# Substitutions in a minibinder against ribosomal protein uL22

The target is large ribosomal subunit protein uL22 from the PVC group.

Target sequence: MEVIALTRNARMSAAKGRPIARACQGLKAADALKVVEFSPKKAAEIIRKTLLSAIANAKNNNGVADAANLTVKLCVFDESVRMRRYWPTARGSAHPIARRLCHCKIVLTDAKKESK

Starting binder: SDEAEEIARLLLMIMIRMIRSGQKSDEQIEERIPLHVQIMRRHGVSDERIEEVLRRIREELNQ

Folding the sequences together gives this model.
Amino acid sequence: MEVIALTRNARMSAAKGRPIARACQGLKAADALKVVEFSPKKAAEIIRKTLLSAIANAKNNNGVADAANLTVKLCVFDESVRMRRYWPTARGSAHPIARRLCHCKIVLTDAKKESK
Amino acid sequence: SDEAEEIARLLLMIMIRMIRSGQKSDEQIEERIPLHVQIMRRHGVSDERIEEVLRRIREELNQ
Repeated sequence: MEVIALTRNARMSAAKGRPIARACQGLKAADALKVVEFSPKKAAEIIRKTLLSAIANAKNNNGVADAANLTVKLCVFDESVRMRRYWPTARGSAHPIARRLCHCKIVLTDAKKESK
Repeated sequence: SDEAEEIARLLLMIMIRMIRSGQKSDEQIEERIPLHVQIMRRHGVSDERIEEVLRRIREELNQ
């Protein structure tokens, strides 16, 4: 069983979030929350929000009573798809403004579940 | 490796921030240490480097 949560268009560099995200992979969701609690930077806030969403999805959509003991199978920051619309300015340039946007994706799994 | 060193530095910084925040008791802080050791080992941090990180954490707790 896998549960997915995504936070889109976070205003941060994906590269700055990767060390924290890698630290969270393989942990129980509860332990990952502990890691991000005192982590610096916006990346920790984004991971926390995404992780709480994944926990809620597991509870609400999959009936998992102890969703915090699910394992973080994936925790990644990826750069978002570049926007094709230009920055809305009165007299801006004609080319797109480079935005440092990223997506945070978290996958929770019941890694130890065996069913027959 | 550069990845292992990034993880070690990150986890040390997290612990120092937690200690200096004053929001957690020494017992609560010490309860987090096994988790940080587990993470460091998973990412290839040597036992020698882990011991150095733990020493730094204990020094911070004793100040």

Nothing here is measured: all structures and effects on binding are model predictions.

## Round 1: Lys24→His/His43→Val

The binder's Lys24 forms a salt bridge with target Glu37 and touches Phe38, while its His43 hydrogen-bonds to the backbone of target Arg22. The substitutions are predicted to impair binding severely. His24 keeps only the Phe38 contact, and Val43 has no steady partner. Losing polar links at both ends of the interface may be the cause.

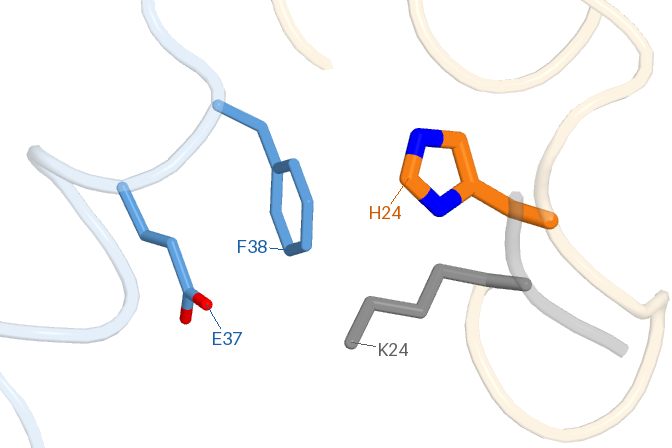
Lys24→His near target Glu37 and Phe38, with the old side chain gray, the new one orange and target residues blue. Each close-up shows one of several predicted models, with close polar atoms joined by dashes; a bond that most other predictions lack is treated as absent in the text.

## Round 2: Arg32→Ala/Arg42→Leu

Binder Arg32 pairs with target Glu37 and hydrogen-bonds to the Lys34 backbone; binder Arg42 rests against target Gly26. The variant is inferior by the score. Leu42 still meets Gly26, but Ala32 touches only target Phe38 and cannot form the salt bridge, a plausible cost.

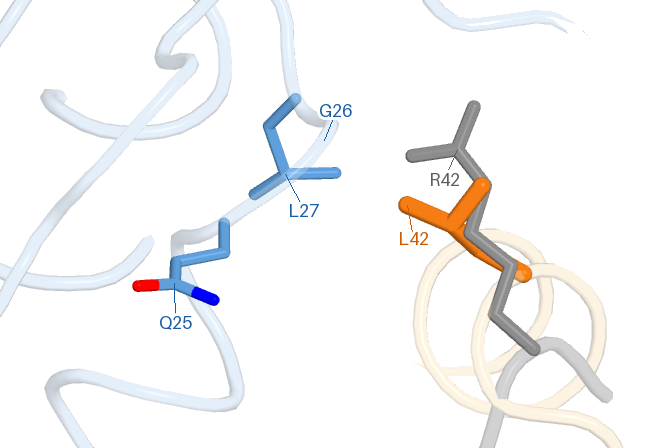
Arg42→Leu beside target Gln25, Gly26 and Leu27.

## Round 3: Glu3→Lys/Arg17→His

Binder Glu3 lies against target Arg22, and binder Arg17 hydrogen-bonds to the target's Phe38 backbone while covering Pro40. This pair is predicted to impair binding sharply. The shorter His17 keeps Pro40 but loses the hydrogen bond, and Lys3 puts a positive charge beside Arg22. Either could hurt.

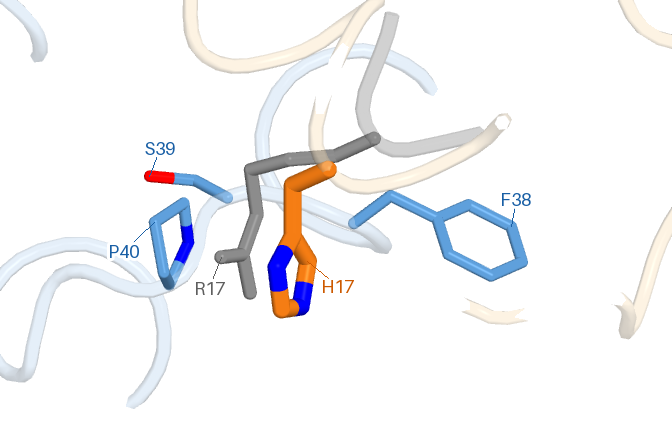
Arg17→His near target Phe38, Ser39 and Pro40.

## Round 4: Ile7→Val/Met18→Leu

In the binder's first helix, Ile7 contacts target Ala23 and Met18 contacts target Phe38. By the score, the result is far inferior. The model cannot place this binder reliably, so no contacts explain why such conservative changes cost so much.

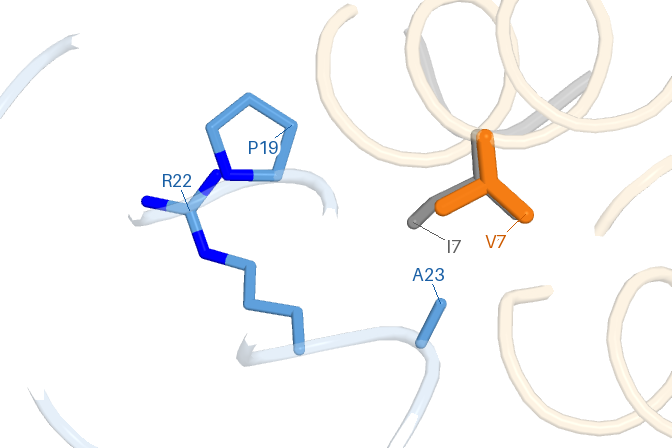
Ile7→Val near target Pro19, Arg22 and Ala23.

## Round 5: Gln23→Arg/His43→Asn

Gln23, in a binder loop, leans on target Phe38, and binder His43 bonds to the backbone of target Arg22. Predicted binding is essentially unchanged, and the starting design remains the parent sequence. Both new residues only graze those partners, while binder Glu6 and Ile7 pick up target Pro19. The histidine's hydrogen bond therefore seems dispensable, at least here.

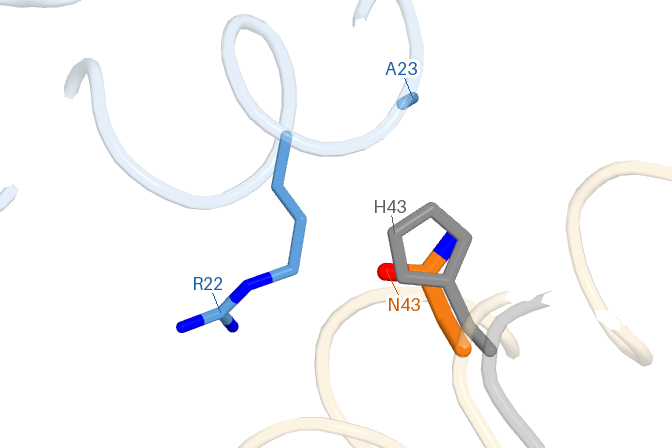
His43→Asn beside target Arg22 and Ala23.

## Round 6: Glu3→Trp/Leu10→Tyr

Binder Glu3 touches target Arg22, and binder Leu10 sits against target Pro19 and Ile20. The change is predicted to improve binding, and both substitutions enter the parent sequence.

Trp3 spreads across target Arg18, Pro19 and Arg22. Tyr10 contacts target Ile20, Ser39 and Lys41 and hydrogen-bonds to Ser39 and the Val35 backbone. Tyrosine probably suits this spot because its ring preserves nonpolar contact while its hydroxyl reaches polar groups that leucine cannot use. This round alone cannot divide the credit.

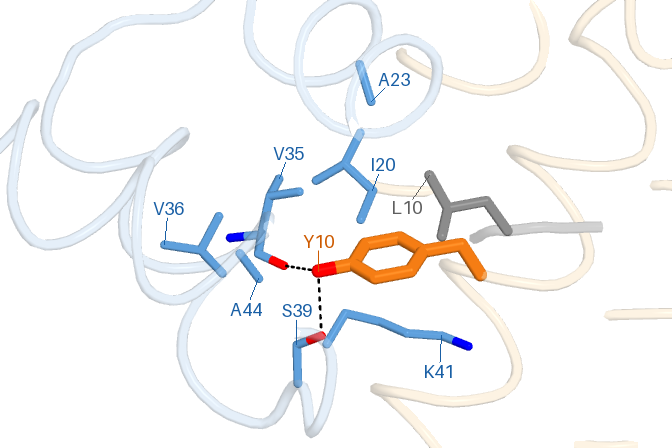
Leu10→Tyr among target Ile20, Val35, Ser39 and Lys41.

## Round 7: Arg32→Asn/Gln38→Met

In the binder's second helix, Arg32 contacts target Lys34 and pairs with Glu37, while Gln38 just brushes target Leu27. The variant is inferior to the parent sequence by the score. Met38 gets no better hold on Leu27, and short, neutral Asn32 hardly reaches Lys34. The missing salt bridge is the likelier cause.

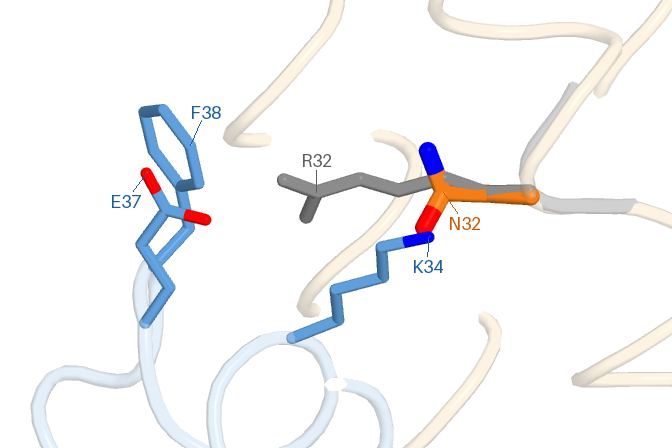
Arg32→Asn near target Lys34, Glu37 and Phe38.

## Round 8: Arg32→Glu/Leu35→Phe

Binder Arg32 bridges to target Glu37, and binder Leu35 nestles among target Leu27, Asp31 and Lys34. Together, the substitutions are predicted to impair binding greatly. Phe35 keeps leucine's partners and adds target Val35, but Glu32 makes no lasting contact, perhaps because Glu37 repels it.

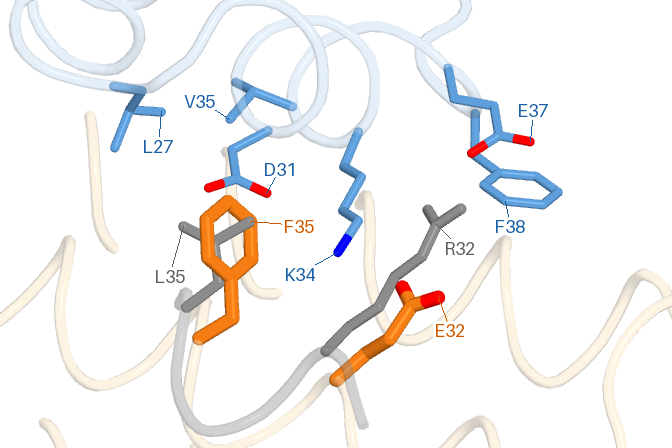
Leu35→Phe and Arg32→Glu near target Leu27, Asp31, Lys34 and Glu37.

## Round 9: Ile7→Leu/Leu11→Gln

Binder Ile7 meets target Pro19 and Ala23; binder Leu11 skims target Val35. The score marks this variant as far inferior. Both replacements make only glancing contact, and binder Tyr10 loses its hydrogen bond to Val35. A different shape and a new polar group may unsettle this nonpolar stretch of helix.

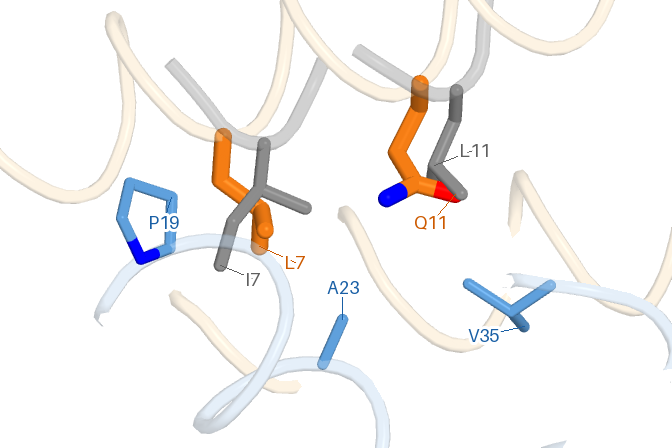
Ile7→Leu and Leu11→Gln near target Pro19, Ala23 and Val35.

## Round 10: Glu6→Ala/Arg17→Ala

Binder Glu6 touches target Pro19, and binder Arg17 engages target Pro40 and the Phe38 backbone. Two alanines here are predicted to impair binding heavily. No dependable binding arrangement emerges. As in round 3, losing the arginine's hydrogen bond is a suspect, though it is not tested alone.

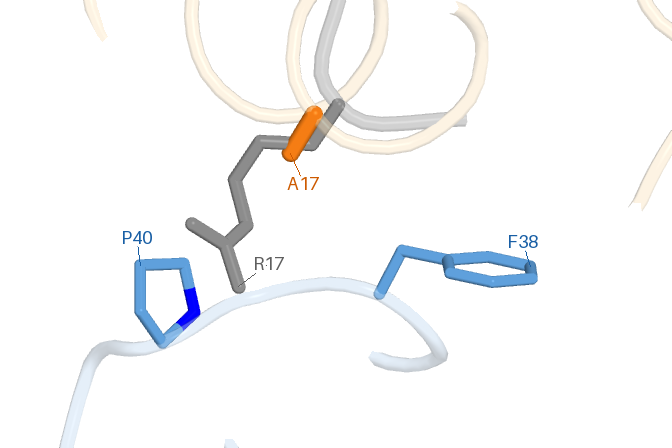
Arg17→Ala near target Phe38 and Pro40.

## Round 11: Leu35→Arg/Ile39→Leu

Binder Leu35 and Ile39 share target Leu27, with Leu35 also touching Asp31 and Lys34, and Ile39 touching Ala23. This design is much inferior by the score. Its position on the target is uncertain, but a charged arginine could be a poor match for Leu27 and the positive Lys34.

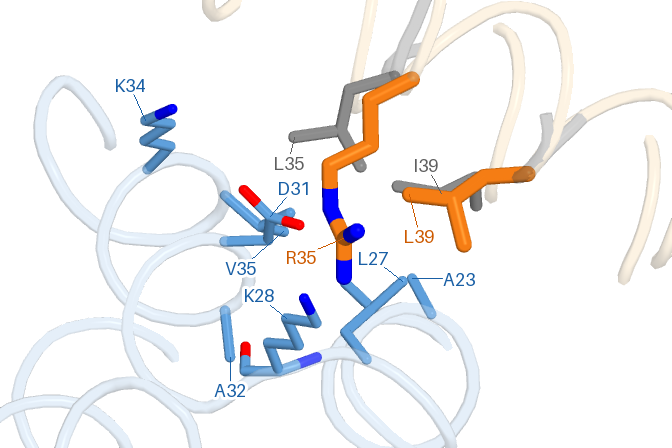
Leu35→Arg and Ile39→Leu, laid onto the parent sequence's pose, near target Ala23, Leu27, Asp31 and Lys34.

## Round 12: Arg32→Leu/Leu35→Val

Binder Arg32 and Leu35 flank target Lys34, the first also reaching Glu37 and the second Leu27 and Asp31. Replacing them is predicted to impair binding drastically. The model settles on no trustworthy placement. Leucine cannot pair with Glu37, and valine may be too short to fill the space at position 35.

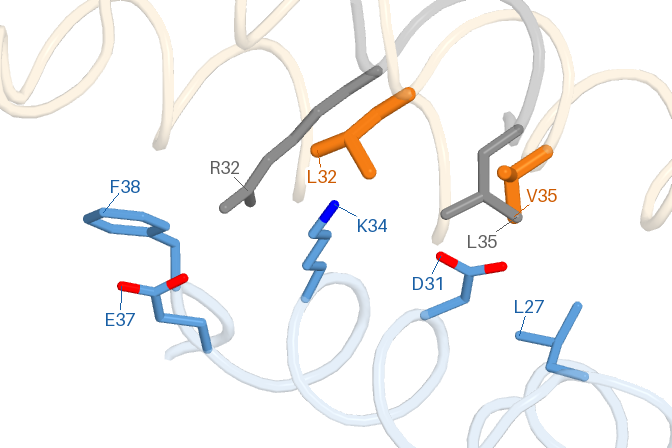
Leu35→Val and Arg32→Leu near target Leu27, Asp31, Lys34 and Glu37.

## Round 13: Ile7→Tyr/Ile39→Val

Both binder isoleucines touch target Ala23; Ile7 also meets Pro19, and Ile39 meets Leu27. The outcome is inferior by the score. Val39 retains both partners, whereas Tyr7 loses Pro19, suggesting that the large ring fits less well.

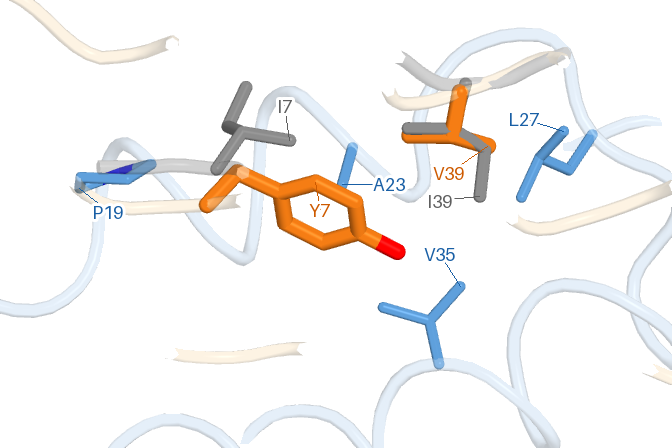
Ile7→Tyr and Ile39→Val near target Pro19, Ala23 and Leu27.

## Round 14: Met13→Glu/Leu35→Ile

Binder Met13 lies across target Pro40 and Lys41, and binder Leu35 spans target Leu27, Asp31 and Lys34. The pair is predicted to impair binding badly. Glu13 scarcely reaches either partner, and Ile35 keeps only Asp31. A new salt bridge between binder Glu31 and target Lys34 apparently cannot offset the lost packing.

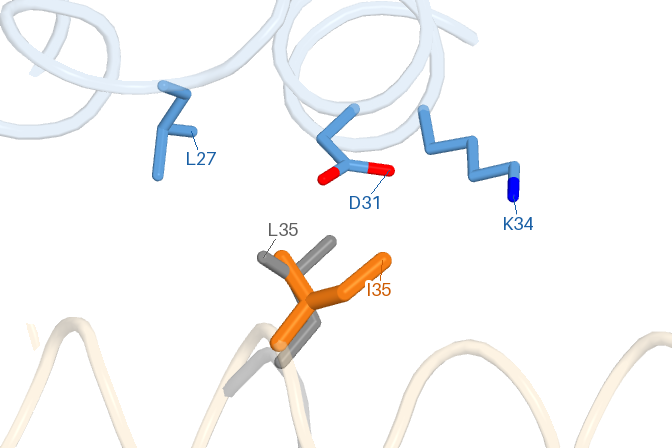
Leu35→Ile beside target Leu27, Asp31 and Lys34.

## Round 15: Ile14→Ala/Leu35→Phe

Binder Ile14 rests on target Val35 and Ser39, and binder Leu35 on target Leu27, Asp31 and Lys34. By the score, the variant is inferior. Phe35 again adds target Val35, but Ala14 gives up both contacts and binder Tyr10 loses its hydrogen bond to Ser39. Isoleucine's bulk may help hold the tyrosine in place.

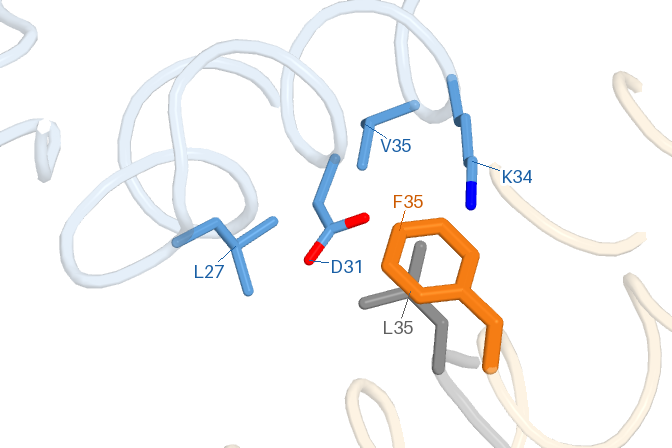
Leu35→Phe among target Leu27, Asp31, Lys34 and Val35.

## Round 16: Met13→Phe/Arg32→Ala

Binder Met13 covers target Pro40 and Lys41, while binder Arg32 engages target Lys34 and Glu37. These substitutions are predicted to impair binding by a wide margin. Phe13 merely grazes Lys41, and Ala32 trades the salt bridge for contact with target Phe38. Binder Trp3 and Ile7 also lose target Pro19, which suggests that the first helix shifts.

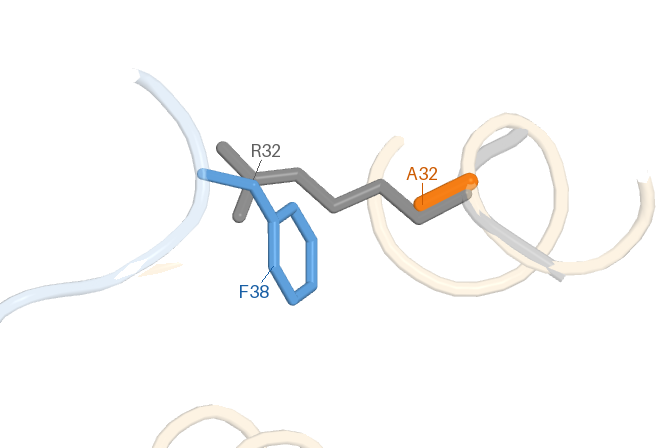
Arg32→Ala near target Phe38, with the old binder laid onto the new pose.

## Round 17: Trp3→Glu/Gln38→Tyr

Binder Trp3 contacts target Arg18, Pro19 and Arg22, and binder Gln38 only brushes target Leu27. The variant is superior by the score, and both substitutions are kept.

The restored Glu3 forms a salt bridge with Arg22, and Tyr38 settles against Leu27. Charge pairing may be worth more than tryptophan's broad contact, and the tyrosine ring may cover Leu27 better than glutamine or methionine does. Their separate contributions are unknown.

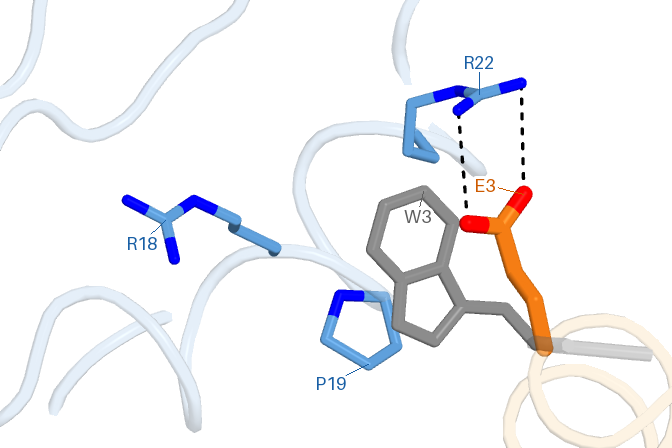
Trp3→Glu near target Arg18, Pro19 and Arg22.

## The final design

The round 17 design is the best overall. It differs from the start only by Leu10→Tyr/Gln38→Tyr, yet it is far superior by the score, and its interface is predicted with confidence.

Final binder: SDEAEEIARYLLMIMIRMIRSGQKSDEQIEERIPLHVYIMRRHGVSDERIEEVLRRIREELNQ

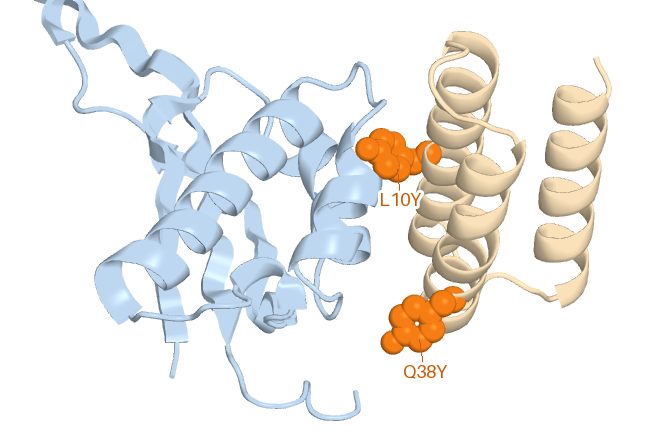
The final complex, with the target pale blue, the binder pale orange and side chains that differ from the start as orange spheres.

## What this target wants

On the binder's first helix, the predictions favor tyrosine at position 10, hydrogen-bonding to target Ser39 and the Val35 backbone. Around it, they favor nonpolar Ile7, Met13 and Ile14 against the target's Pro19, Val35 and Ser39–Lys41 loop. Arg17 supplies a long donor for the target's Phe38 backbone, and Glu3 complements target Arg22.

On the second helix, they favor Leu35, Tyr38 and Ile39 clustered around target Leu27, with Arg32 paired to target Glu37. Binder positions 23 and 43 appear more forgiving, accepting arginine and asparagine together.

The predictions argue against removing the positive charge at binder position 32, shortening Arg17, or reshaping Ile7 or Leu35, even with a similar side chain. Because every round changes two residues, these preferences are inferred from pairs.